Interviewer: The target is a lipocalin-like domain-containing protein from an Acidobacteriota bacterium: MLAMSVVPSSVRAACTNHTGAGTWGFSTSGSIPAIGAVAATGIFTQDVSGKITGKQTRSLNGDIADETFTGTGTINPDCTGTATIQVFESGVLVRTTTLNVVYDDGGREARAVFTSLVLADGTSLPTIITFEARRVFPKKSD

The starting nanobody, numbered sequentially like the target, is: DVQLQASGGGSVQAGGSLRLSCVASQNIPSFYQPGWYRQVPGSQRERVALIKGDRTEYAGSVEGRFTISRDNAKNSIYLQMNNLKPEDSAVYYCRAGVFRFYWGQGTQVTVSS

Predicted starting complex, target first:
Amino acid sequence: MLAMSVVPSSVRAACTNHTGAGTWGFSTSGSIPAIGAVAATGIFTQDVSGKITGKQTRSLNGDIADETFTGTGTINPDCTGTATIQVFESGVLVRTTTLNVVYDDGGREARAVFTSLVLADGTSLPTIITFEARRVFPKKSD
Amino acid sequence: DVQLQASGGGSVQAGGSLRLSCVASQNIPSFYQPGWYRQVPGSQRERVALIKGDRTEYAGSVEGRFTISRDNAKNSIYLQMNNLKPEDSAVYYCRAGVFRFYWGQGTQVTVSS
Repeated sequence: MLAMSVVPSSVRAACTNHTGAGTWGFSTSGSIPAIGAVAATGIFTQDVSGKITGKQTRSLNGDIADETFTGTGTINPDCTGTATIQVFESGVLVRTTTLNVVYDDGGREARAVFTSLVLADGTSLPTIITFEARRVFPKKSD
Repeated sequence: DVQLQASGGGSVQAGGSLRLSCVASQNIPSFYQPGWYRQVPGSQRERVALIKGDRTEYAGSVEGRFTISRDNAKNSIYLQMNNLKPEDSAVYYCRAGVFRFYWGQGTQVTVSS
């Protein structure tokens, strides 16, 4: 009983792989300095093992394409994480990206920056791209 | 989708010249960085020449001998190959695009000693 009287008011549940599990809507925006401006919006699911699948519409300098992606994510107890994503156009792998992610608002939101982008031919391109995601179907109250 | 059709390969003696052509089904945006690649059986395709906007890049082994160019009015990309050597023998492919790469069919270049 005394241990409960000393629990800090700021104690929060640590993040786990469950924090990322669910269906997410997202947008990305920024640039690939060597190429041009980029934006995307889409939807993905992540399971409790960190497996990611989704789809997006992307604009590269106004050149629009539909893409699908698969990947994996890892979530740390401090609600930071990483993701590695393989992106496909018409079933063809076109790039692999990595992201550093932060989950907030009780795991209802995520934000990230791209940390790498590698084309299918092995060319690495610097990026300045941010990512913002929100649960499509948030759970009722916690 | 962009469709590319390469042509102009053939057999020549060492020291000879060939001009490869690649016709696109539509305009190739400047940021698509069109180029030529080549492949010898058992090896990866290697970059030969690339157009990056108004600049060009070449593999060291062909610099000074090969010239890449484009004619936007004809949706075409060319590779002028001079002073050919037996080690230039390969299947040559044109490519354009950034994320999705569009490849032409290969055209065989064979250089006899």

Designer: All structures and binding changes here are computed predictions, not laboratory measurements.

Interviewer: What does K52->H do in the binder's CDR2?

Designer: K52 has no steady contact with the target, and predicted binding stays about the same. Histidine finds no partner either, which probably explains why. The swap is not kept.

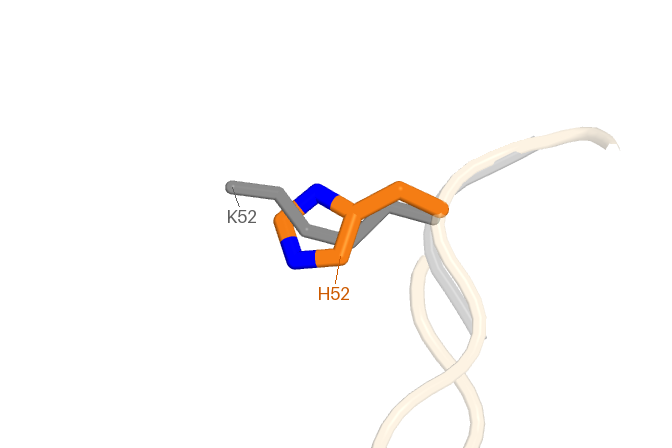
K52->H, with the old side chain gray and the new one orange; target residues, blue in close-ups, are too distant to appear. In every panel, a dashed line is a polar contact in that particular model; the text goes by what most predictions agree on, which may be fewer bonds.

Interviewer: What if K52->H comes with F31->Y in CDR1 and R100->K in CDR3?

Designer: Of the old residues, only R100 has a steady contact, against target E89. This candidate is predicted to bind more tightly and becomes the best design so far. The pose shifts: Y31 rests on target I35, L60 and N61, H52 meets target A34 and L125, and K100 only grazes the surface. The broader coverage may help, but no single swap can take the credit.

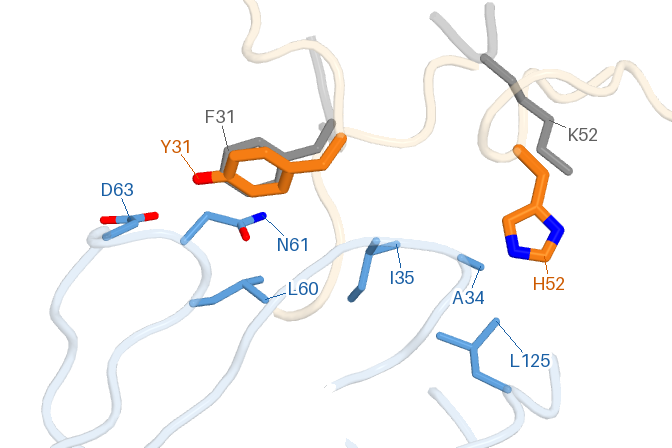
F31->Y and K52->H near target A34, I35, L60, N61 and L125.

Interviewer: How about V98->M in CDR3?

Designer: V98 sits against target I35. With methionine, the nanobody is predicted to bind far more weakly, so valine stays. No reliable pose emerges; perhaps the longer side chain lacks room.

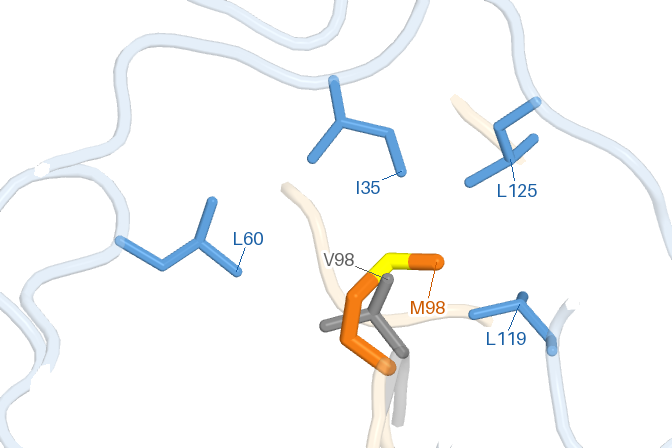
V98->M beside target I35, L60, L119 and L125.

Interviewer: And Y32->W with Q33->L, in CDR1?

Designer: Y32 brushes target D63, while Q33 skims target I35, L119 and L125. Predicted binding is tighter, and both swaps carry forward. W32 has no steady contact, but L33 settles against target I35. A nonpolar side chain plausibly suits this greasy patch better than an amide, though neither swap is isolated.

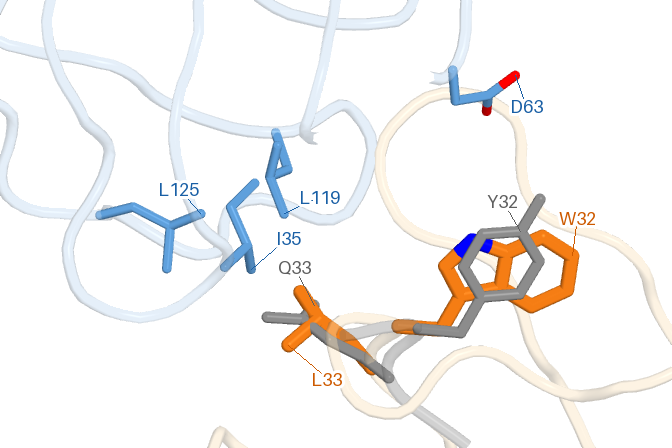
Y32->W and Q33->L with target I35, D63, L119 and L125.

Interviewer: What happens with Y31->F?

Designer: Y31 lies on target I35, L60 and N61. Removing its hydroxyl leaves predicted binding essentially unchanged, and tyrosine is retained. Phenylalanine makes the same contacts, suggesting that the ring does the work.

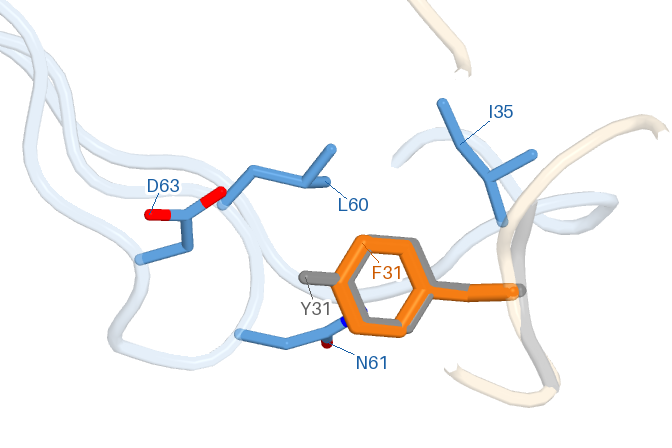
Y31->F beside target I35, L60 and N61.

Interviewer: What about Y31->V together with F99->W in CDR3?

Designer: Y31 covers that same patch, and F99 nestles among target I32, I35, R58, L60, V94, R95 and L119. The candidate is predicted to bind much more weakly and is dropped. V31 keeps tyrosine's partners, while W99 trades target I35 and R58 for E89 and L117. Valine may be too small or tryptophan too bulky; this pair cannot tell us which.

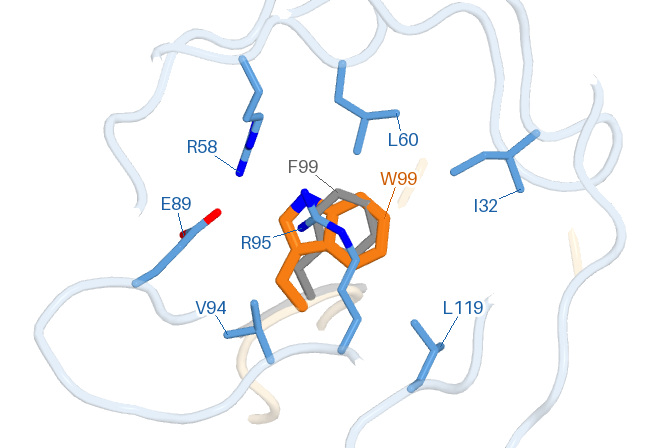
F99->W among target I32, R58, L60, E89, V94, R95 and L119.

Interviewer: And Y31->R alone?

Designer: It replaces the ring lying across target I35, L60 and N61. Predicted binding is far weaker, so Y31 remains. Arginine holds only target I35, and binder H52 loses target A34. A flexible, charged chain seems a poor substitute on this largely nonpolar patch.

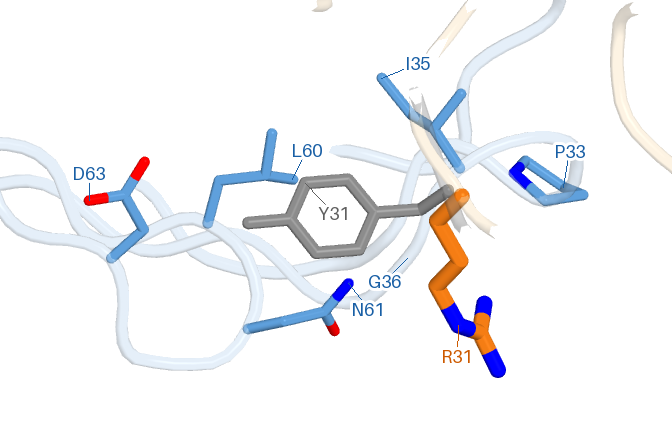
Y31->R near target I35, L60, N61 and D63.

Interviewer: What does G53->R do in CDR2?

Designer: G53 only just reaches target A34. This candidate is predicted to bind more tightly, making it the best design so far. R53 and its neighbor H52 both form hydrogen bonds to the backbone of target A34. These likely outweigh two losses: binder L33's contact with target I35, and binder Y37's hydrogen bond to target D121.

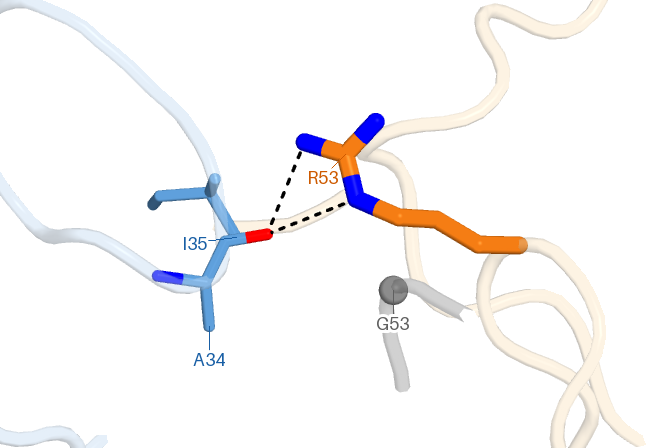
G53->R beside target A34 and I35.

Interviewer: Suppose R53->E, F99->L and F101->G come together?

Designer: R53 bonds to target A34, F99 fills its largely hydrophobic site, and F101, in CDR3, leans on target L119 and D121. Much weaker binding is predicted, and none is kept. The pose is too uncertain to read contacts from, though removing two rings and a hydrogen bond donor could well be costly.

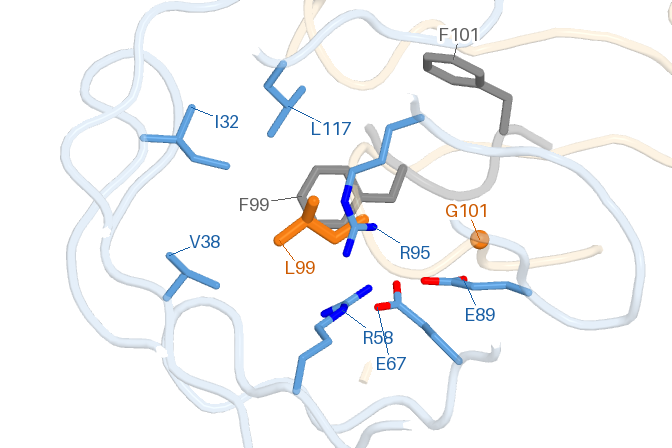
F99->L and F101->G with target I32, R58, E89, R95 and L117.

Interviewer: How does L33->F fare?

Designer: By now L33 merely grazes target L119. Phenylalanine is predicted to make the nanobody bind more tightly, and it carries forward. It spans target I35, L119 and L125, while binder V98 regains contact with target L60. The larger ring probably fills hydrophobic space that leucine leaves open.

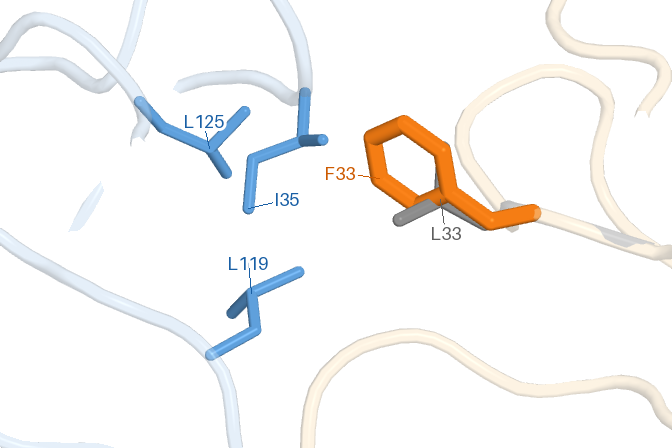
L33->F with target I35, L119 and L125.

Interviewer: What about R53->N with F101->Q?

Designer: R53 holds the backbone of target A34, and F101 covers target L119 and D121. The pair is predicted to bind far more weakly and is set aside. N53 hardly reaches target A34, and Q101 has no steady partner. Either shorter reach or lost aromatic packing could be responsible.

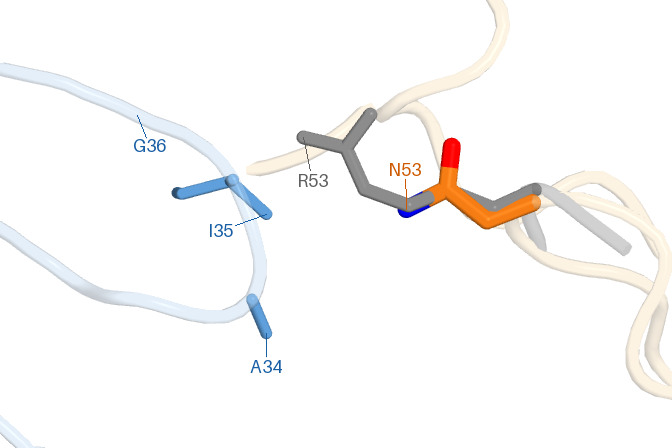
R53->N near target A34, I35 and G36.

Interviewer: And F101->L by itself?

Designer: This removes the ring from target L119 and D121. Predicted binding weakens, so F101 stays. Leucine only brushes target A120, and binder V98 slips off target L60. Being hydrophobic is apparently not enough without the ring's reach.

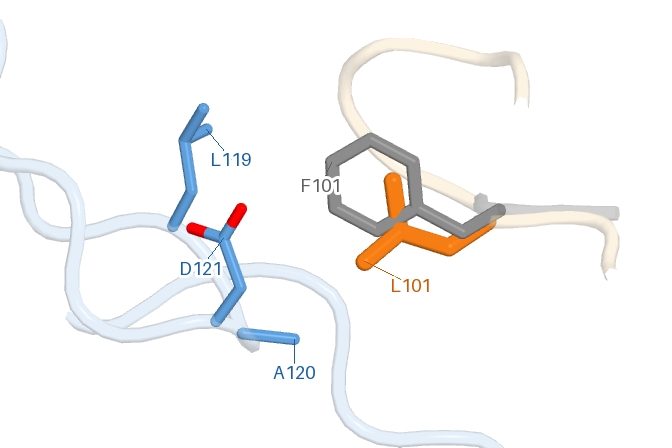
F101->L beside target L119, A120 and D121.

Interviewer: What comes of R95->K, F99->M and F101->S, all in CDR3?

Designer: Binder R95 forms a salt bridge with target D121, and both phenylalanines press on target L119 and its surroundings. The prediction is much weaker binding, so the best design so far stands. K95 preserves the bridge, but M99 retains only target L60, R95 and L119, and S101 makes no steady contact. Lost packing is the likelier cause, although the swaps are not separated.

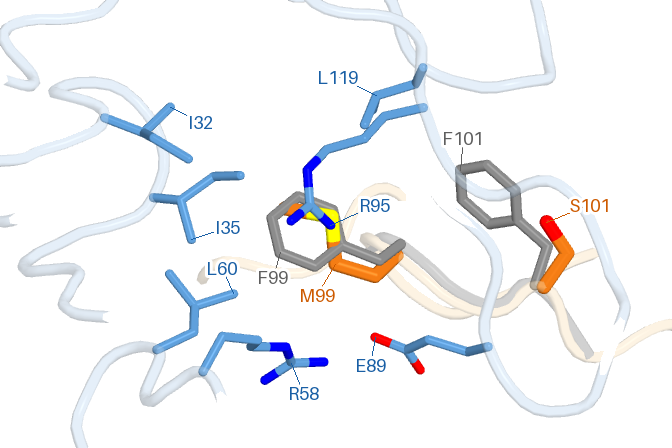
F99->M and F101->S with target I32, I35, L60, R95 and L119.

Interviewer: What if F99->W accompanies F101->L?

Designer: F99 occupies its broad site, which includes target R58, and F101 meets target L119 and D121. This candidate is predicted to bind far more weakly and is discarded. W99 loses target R58, and L101 again just skims target A120. The drop exceeds that of F101->L alone, suggesting that tryptophan fits less well than phenylalanine.

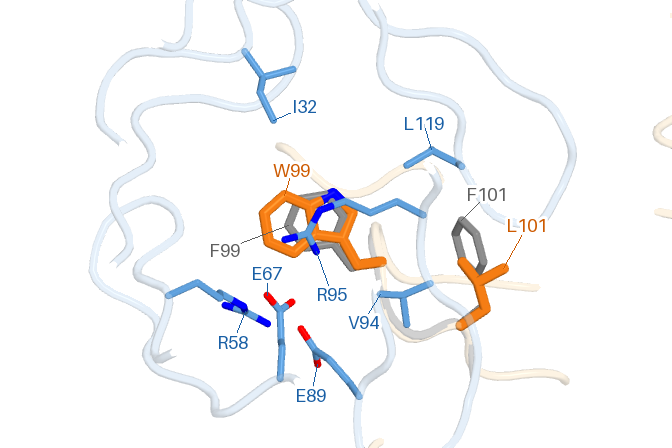
F99->W and F101->L with target I32, R58, V94, R95 and L119.

Interviewer: And H52->F?

Designer: H52 makes a hydrogen bond to the backbone of target A34. The swap weakens predicted binding, so histidine stays. F52 rests against target A34 and L125 but cannot form that bond, and binder R53 loses its own as well. In this pose, a polar ring appears to matter.

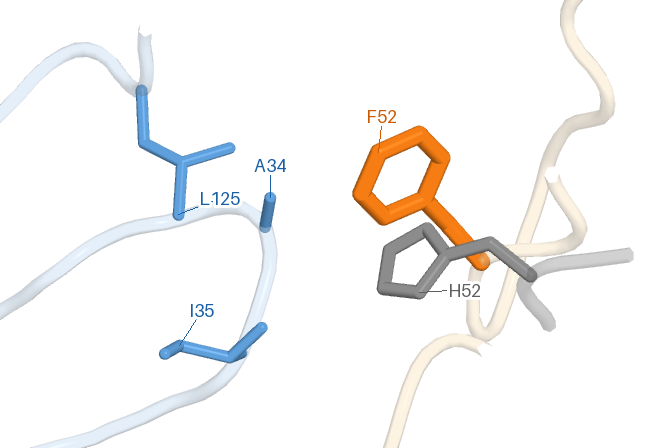
H52->F near target A34, I35 and L125.

Interviewer: Which design is best overall?

Designer: The one carrying F31->Y, Y32->W, Q33->F, K52->H, G53->R and R100->K. It has a confidently modelled interface and is predicted to bind far more tightly than the start: DVQLQASGGGSVQAGGSLRLSCVASQNIPSYWFPGWYRQVPGSQRERVALIHRDRTEYAGSVEGRFTISRDNAKNSIYLQMNNLKPEDSAVYYCRAGVFKFYWGQGTQVTVSS

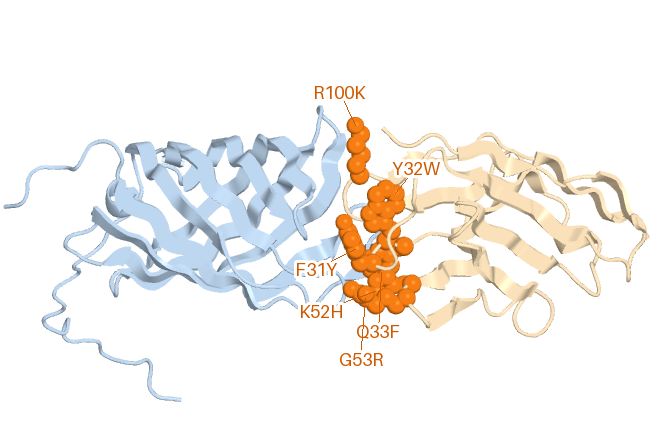
The final complex, with the target pale blue, the binder pale orange and the changed side chains as orange spheres.

Interviewer: So what does this target want from a binder?

Designer: The predictions favor aromatic rings over the hydrophobic surface around target I35, L60, L119 and L125: tyrosine or phenylalanine at binder position 31, and phenylalanine at 33, 99 and 101, alongside a compact V98. They also favor polar anchors, with binder H52 and R53 bonding to the backbone of target A34, and binder R95 and framework R47 forming salt bridges with target D121. In the binder, they argue against arginine at 31, phenylalanine at 52, methionine at 98, smaller side chains at 101 and, less directly, resizing F99.